# Mutating a nanobody against a bacterial fatty-acid–CoA ligase

The landmark of this site is an arginine on one of the target's helices, with a charged tip that can pair with an acid and a long stem that other side chains can lean on. The target is a bacterial long-chain-fatty-acid–CoA ligase, possibly just one domain of it, and the binder is a nanobody. Every structure and outcome here comes from prediction, not from lab measurement.

Target sequence: MENDLKQTRWVSQAVMYGDRRPYPVMLITLDEEEIVPWAQAQGIEDTSIAALSRHPQVLELIQGELDRANARYAQVEQVKRFFILDHDLSQETGELTPTLKVKRNVVNEKYAESFSALYG

Starting nanobody: QVQLVESGGGLVQAGGSLRLSCAASGRDSSPDTYGWFRQAPGKEREFVAVVYDDGSSADYAHSVKGRFTISRDNAKNTVYLQMNSLKPEDTAVYYCAVTFGSITGFRYLYWGQGTQVTVSS

Numbering runs sequentially along each chain, without an antibody scheme. The landmark is the target's R54, which starts out facing the binder's CDR2. The binder's framework lies against the target's H55, P56 and E60, while CDR3 reaches toward the target's R81, F82, S114 and L118. Each mutant is compared with the parent, meaning the best design so far.

## T33→D, D59→F and Y108→W

Carrying T33→D, D59→F and Y108→W, the modelled complex appears far less stable than the parent's. In the parent, T33 rests on the target's P56, D59 hydrogen-bonds to the backbone of the target's E45 and D46, and Y108 hydrogen-bonds to the target's R81. The mutant has no reliable placement. It puts a charge by a proline and discards hydrogen-bonding oxygens, and any of these changes could be responsible.

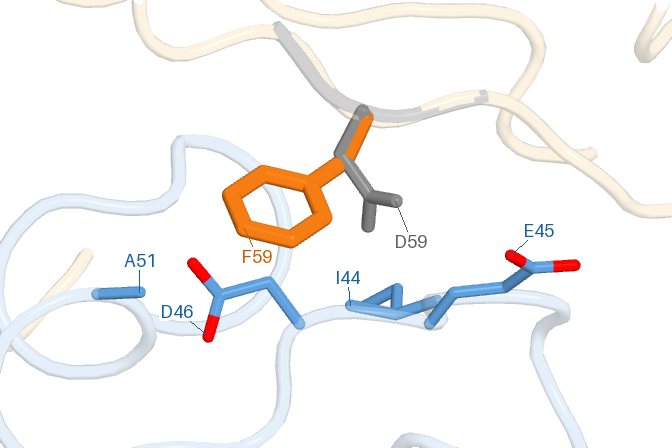
D59→F on the parent's pose near the target's I44, E45, D46 and A51, with the old side chain gray, the new one orange and target residues blue. Each close-up shows one of several predicted models, with close polar atoms joined by dashes; a bond that most other predictions lack is treated as absent in the text.

## D53→Q

Versus the parent, D53→Q is predicted to bind much worse. D53, in CDR2, forms a salt bridge with the target's R54, and with glutamine there the binder's position becomes uncertain. Glutamine is longer and uncharged, which suggests that this parent relies on the charge pair.

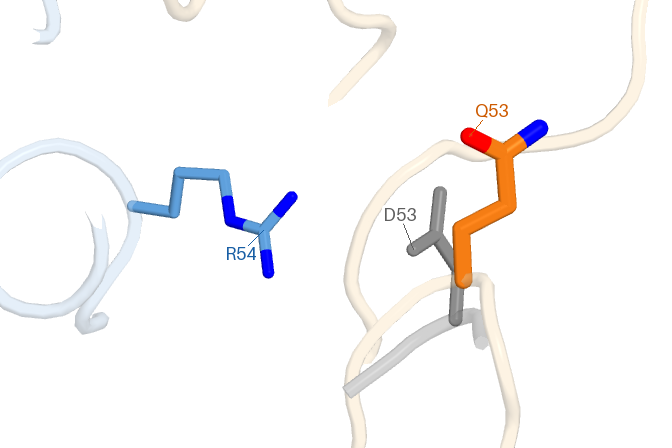
D53→Q beside the target's R54.

## L109→P

Once L109→P is made, the binder is expected to grip the target far more loosely than the parent does. L109, in CDR3, lies against the target's P56 and E60. Proline keeps no lasting contact, and the binder shifts, pulling its T33 off the target's P56. Proline's shorter reach and constrained backbone are both plausible causes.

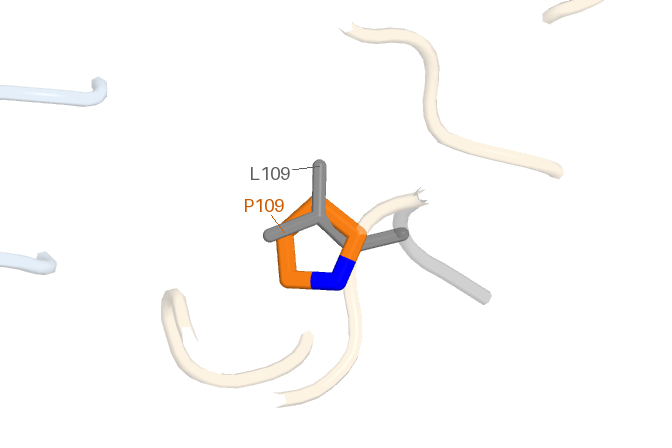
L109→P in the mutant's pose, with no target residue near enough to draw.

## Y52→F, F106→A and R107→Y

For predicted binding, the combination of Y52→F, F106→A and R107→Y is detrimental. In CDR2, F52 stays on the target's R54 but leaves its A51. In CDR3, F106 covered the target's R81, F82 and L118, whereas alanine only grazes the surface as the pose shifts. Y107 trades the target's R54 and L59 for its F83 and L118. That new hydrophobic contact may not repay the lost ring, though the effects cannot be separated.

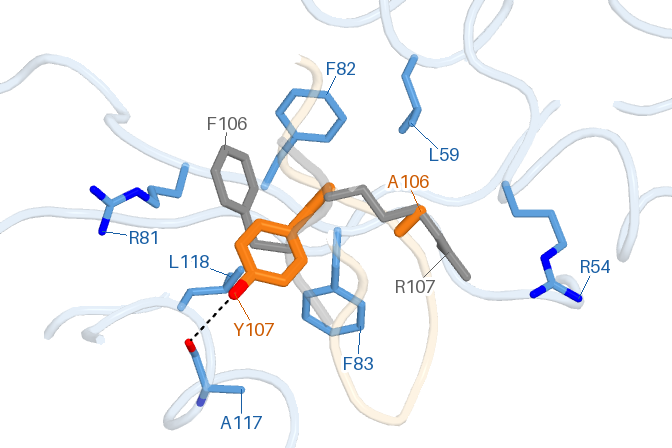
R107→Y and F106→A among the target's R54, L59, R81, F82, F83 and L118.

## D59→S, R107→W and L109→P

Per the model, making D59→S, R107→W and L109→P together probably lowers affinity sharply. The parent's D59 bonds to the target's backbone at E45 and D46, while R107 and L109 line the target's helical surface from R54 to E60. The mutant has no dependable pose to compare. L109→P is costly by itself, so this says little about the other mutations.

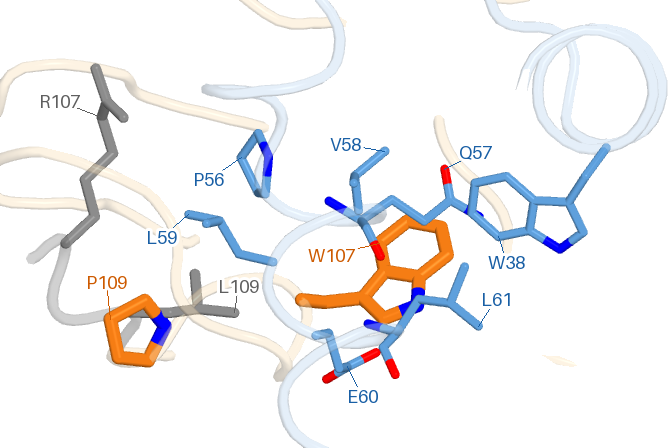
R107→W and L109→P on the parent's pose, near the target's P56, Q57, L59 and E60.

## V50→T

V50→T greatly weakens predicted binding. V50, in CDR2, touches the target's H55. Threonine touches both H55 and P56, but the binder moves and its framework F47 leaves the target's G43 and I44. The side chains are nearly the same shape, so the penalty may come from putting a hydroxyl where a methyl was sheltered.

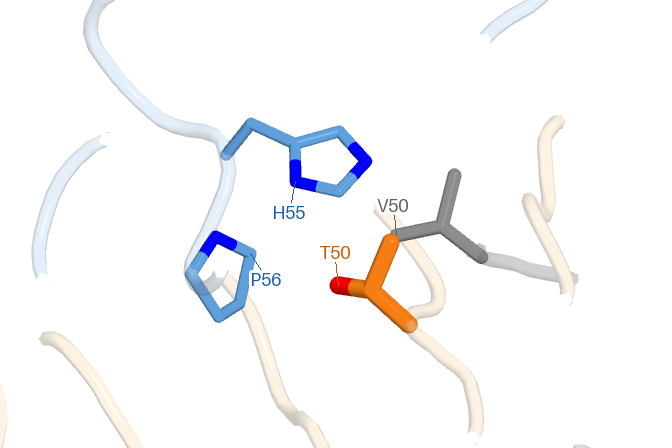
V50→T next to the target's H55 and P56.

## T104→G

With T104→G, the modelled complex appears more stable than the parent's, and this mutant becomes the new parent. T104, in CDR3, has a backbone hydrogen bond to the target's S114. Glycine only brushes the target's F83 and S114, and the binder's V50 loses its contact with the target's H55. The contacts don't explain the gain, though glycine may let the loop adopt an easier shape.

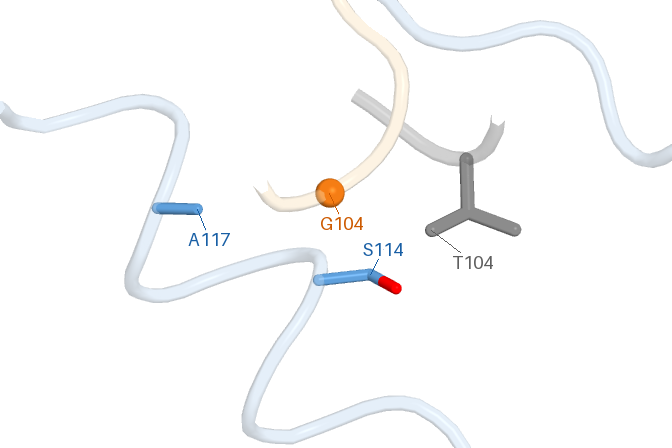
T104→G near the target's S114 and A117.

## Y52→F

On its own, Y52→F is predicted to bind much worse than the parent. Both rings sit against the target's A51 and R54, and only the hydroxyl is removed. The contacts offer no reason for so large a drop.

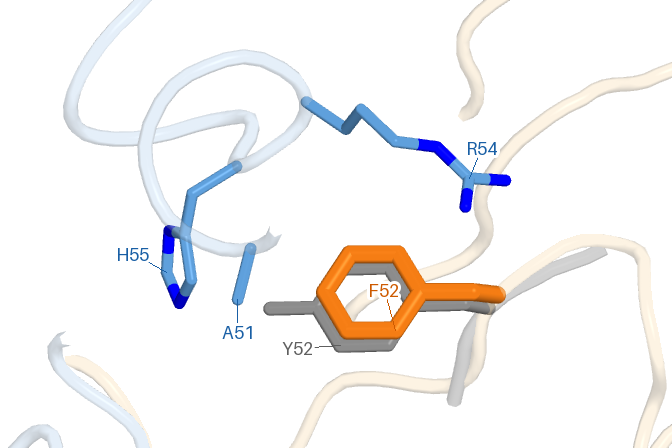
Y52→F beside the target's A51, R54 and H55.

## Y52→K, D59→Y and G105→R

Once Y52→K, D59→Y and G105→R are made, the binder is expected to hold the target much more loosely, and its pose is unresolved. Lysine brings a positive charge where Y52 met the target's R54. Tyrosine removes the acid that bonded to the target's backbone at E45 and D46, and arginine adds bulk where G105 skimmed the target's F83. Repulsion and crowding are both possible, but neither is isolated.

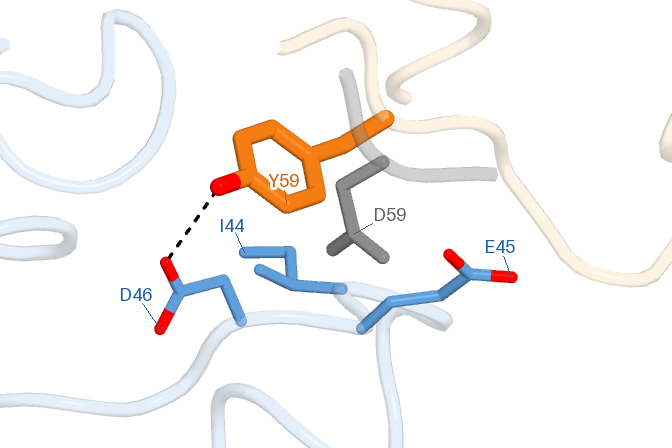
D59→Y near the target's I44, E45 and D46.

## G104→H, G105→A and R107→F

For predicted binding, the CDR3 set G104→H, G105→A and R107→F is detrimental. Where the glycines made only faint contact, H104 hydrogen-bonds to the target's D86 and A105 meets its F83. F107 leaves the target's R54 and L59 for its F83, A117 and L118. Meanwhile the binder's F106 moves from the target's R81 and F82 to R54. Rearranging the loop may cost more than the new contacts return.

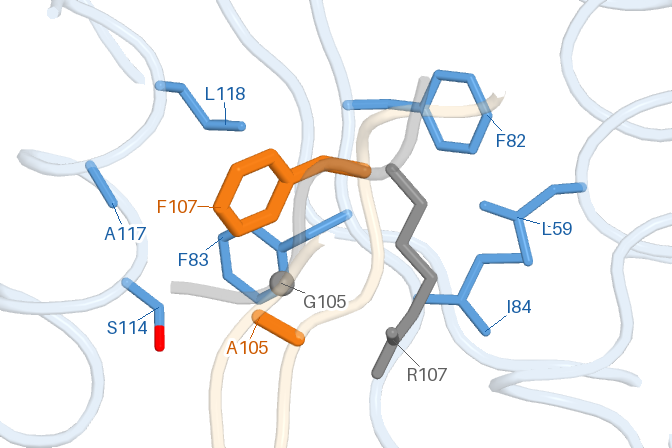
R107→F and G105→A among the target's L59, F82, F83, A117 and L118.

## Y52→F, D54→G and Y108→E

Per the model, combining Y52→F, D54→G and Y108→E probably boosts affinity, and all three carry forward into the new parent. F52 adds the target's H55 to its contacts with A51 and R54. The binder's D54 hardly reached the target's R54, and glycine has no stable contact. E108 turns tyrosine's hydrogen bond with the target's R81 into a salt bridge.

That charge pair is an appealing explanation, but the credit belongs to the set. Y52→F is costly alone, so its effect is either offset or altered by its companions.

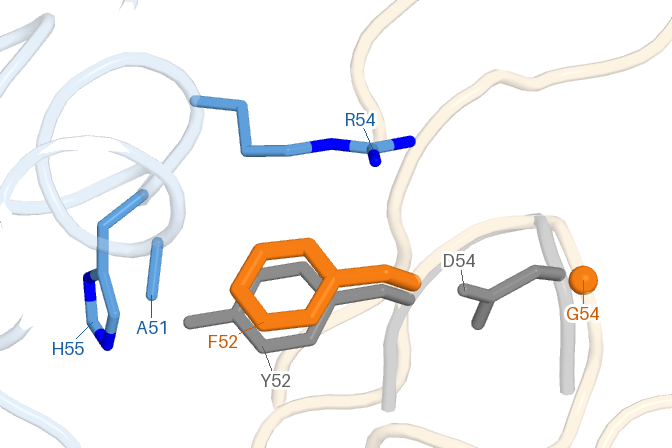
Y52→F and D54→G beside the target's A51, R54 and H55.

## V50→F, D53→E and G104→P

Together, V50→F, D53→E and G104→P severely weaken predicted binding, leaving no trustworthy pose. In this parent, V50 lightly touches the target's H55 and P56, D53 only grazes its R54, and G104 makes a backbone hydrogen bond to its S114. The ring may be too bulky, or proline may distort the loop, but the mutant cannot single out a cause.

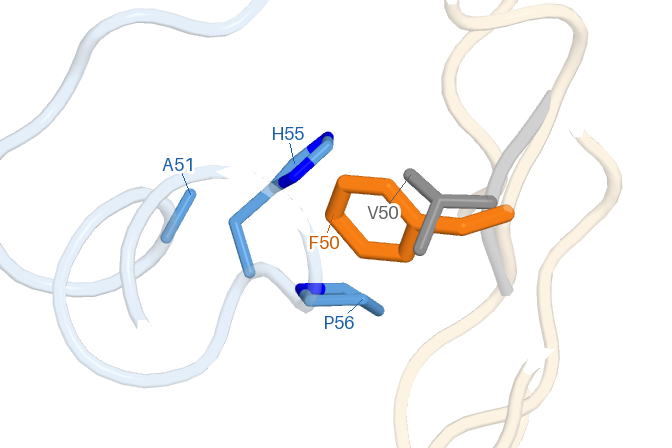
V50→F on the parent's pose, near the target's A51, H55 and P56.

## R107→N

Carrying R107→N, the modelled complex appears about as stable as the parent's, and the parent is kept. R107 lies on the target's L59 and R54, close to the latter's like charge. Asparagine makes only glancing contacts, including with the target's R81 and F83, while the pose shifts and the binder's D53 gains a backbone hydrogen bond to the target's R54. Relieved repulsion may roughly balance lost packing.

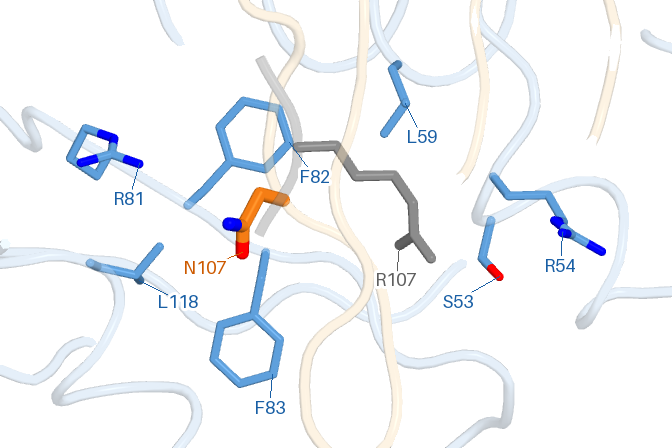
R107→N among the target's R54, L59, R81, F82, F83 and L118.

## E108→I

Versus the parent, E108→I is predicted to bind worse. The salt bridge to the target's R81 disappears, isoleucine finds no lasting partner, and the binder's A97 comes off the target's P56. This single mutation supports the idea that position 108 needs a polar partner for that arginine.

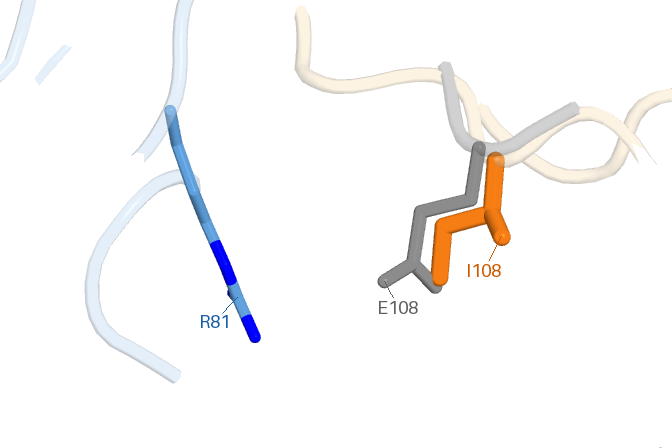
E108→I beside the target's R81.

## A97→T, G104→H and L109→I

Once A97→T, G104→H and L109→I are made in CDR3, the binder is expected to grip more loosely than the parent does. T97 loses alanine's contact with the target's P56. H104 swaps a backbone bond to the target's S114 for contact with its Y111, and I109 keeps the target's P56 but exchanges E60 for L59. Both mutants with H104 fare worse, though each carries other mutations.

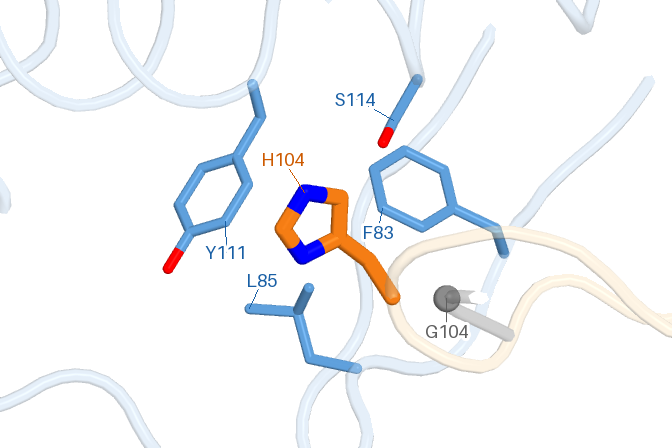
G104→H near the target's F83, L85, Y111 and S114.

## S102→I

For predicted binding, S102→I is beneficial, and this mutant becomes the parent. Serine, in CDR3, scarcely reaches the target's A117. Isoleucine settles against the target's F83, S114, A117 and L118, a largely nonpolar patch where a strand meets a helix. Covering that patch is the likely source of the gain.

The pose also shifts: the binder's T33 bonds to the backbone of the target's R54, and its F37 and F47 reach the target's E60 and Q57. Similar framework movement occurs in weaker mutants, so it is no sign of improvement by itself.

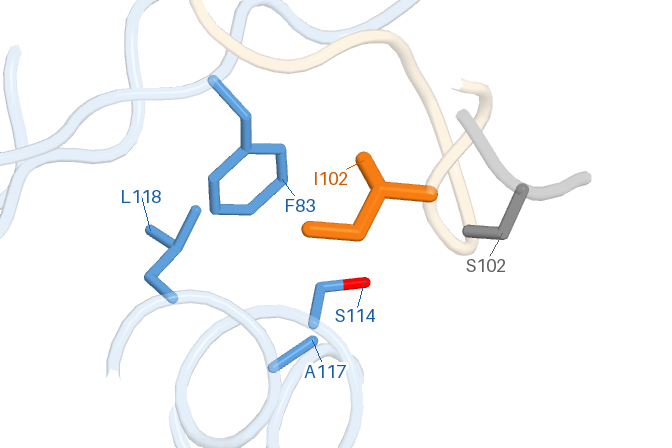
S102→I among the target's F83, S114, A117 and L118.

## I102→G

Per the model, I102→G probably lowers affinity, so isoleucine stays. Glycine gives up the target's F83, S114, A117 and L118. The binder's T33 loses its bond to the target's R54, and its F47 slides back to the target's G43 and I44. Like serine, glycine seems to lack the nonpolar bulk this patch favors.

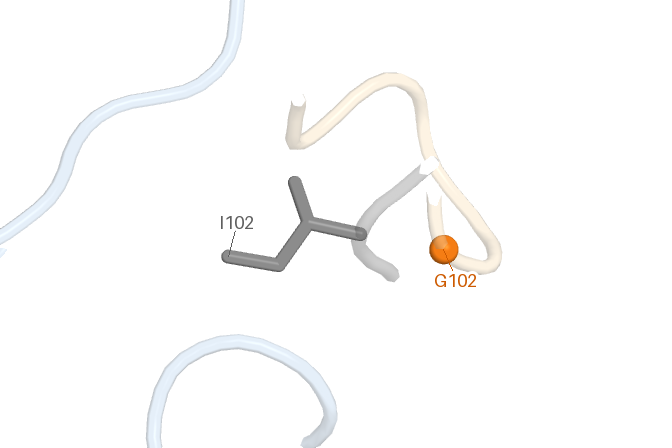
I102→G in the mutant's pose, with no target residue within drawing range.

## The resulting design

The best design overall carries Y52→F, D54→G, S102→I, T104→G and Y108→E. It is predicted to bind far better than the starting nanobody, and its interface is modelled with confidence.

Final nanobody: QVQLVESGGGLVQAGGSLRLSCAASGRDSSPDTYGWFRQAPGKEREFVAVVFDGGSSADYAHSVKGRFTISRDNAKNTVYLQMNSLKPEDTAVYYCAVTFGIIGGFRELYWGQGTQVTVSS

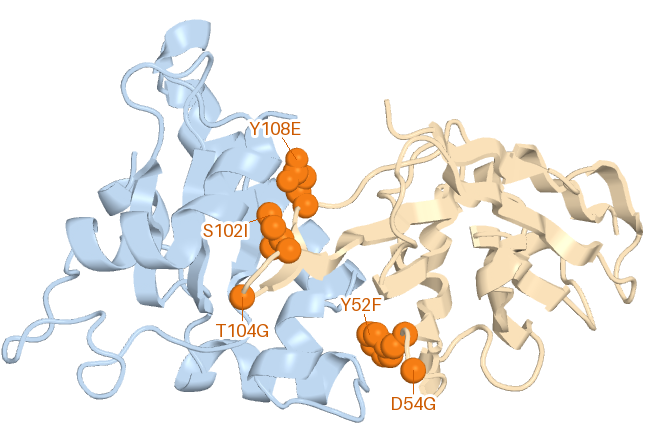
The whole final complex, with the target pale blue, the binder pale orange and side chains that differ from the start as orange spheres.

## What this target wants from a binder

The predictions favor a CDR3 with a hydrophobic side chain such as isoleucine at 102, covering the target's F83, A117 and L118, and glutamate at 108, paired with the target's R81. They also favor glycine at 104. In the final model, the binder's G104, F106 and E108 make backbone-to-backbone hydrogen bonds with the target's D86, I84 and F82, running along its strand.

On the helical side, the predictions favor keeping the binder's V50 and L109 nonpolar against the target's P56, and its framework R45 paired with the target's E60. The target's R54 is met by the binder's acidic D32, aromatic F52 and F106, and hydrogen bonds from T33 and D53. Position 107 is more forgiving and accepts asparagine.

The changes to avoid, by these predictions, are proline at 109, threonine at 50, glutamine at 53, isoleucine at 108 and a very small residue at 102. Y52→F is favored only alongside D54→G and Y108→E. Replacing D59 or putting an aromatic at 107 fares poorly too, but only combined mutants test those changes, so that warning is less certain.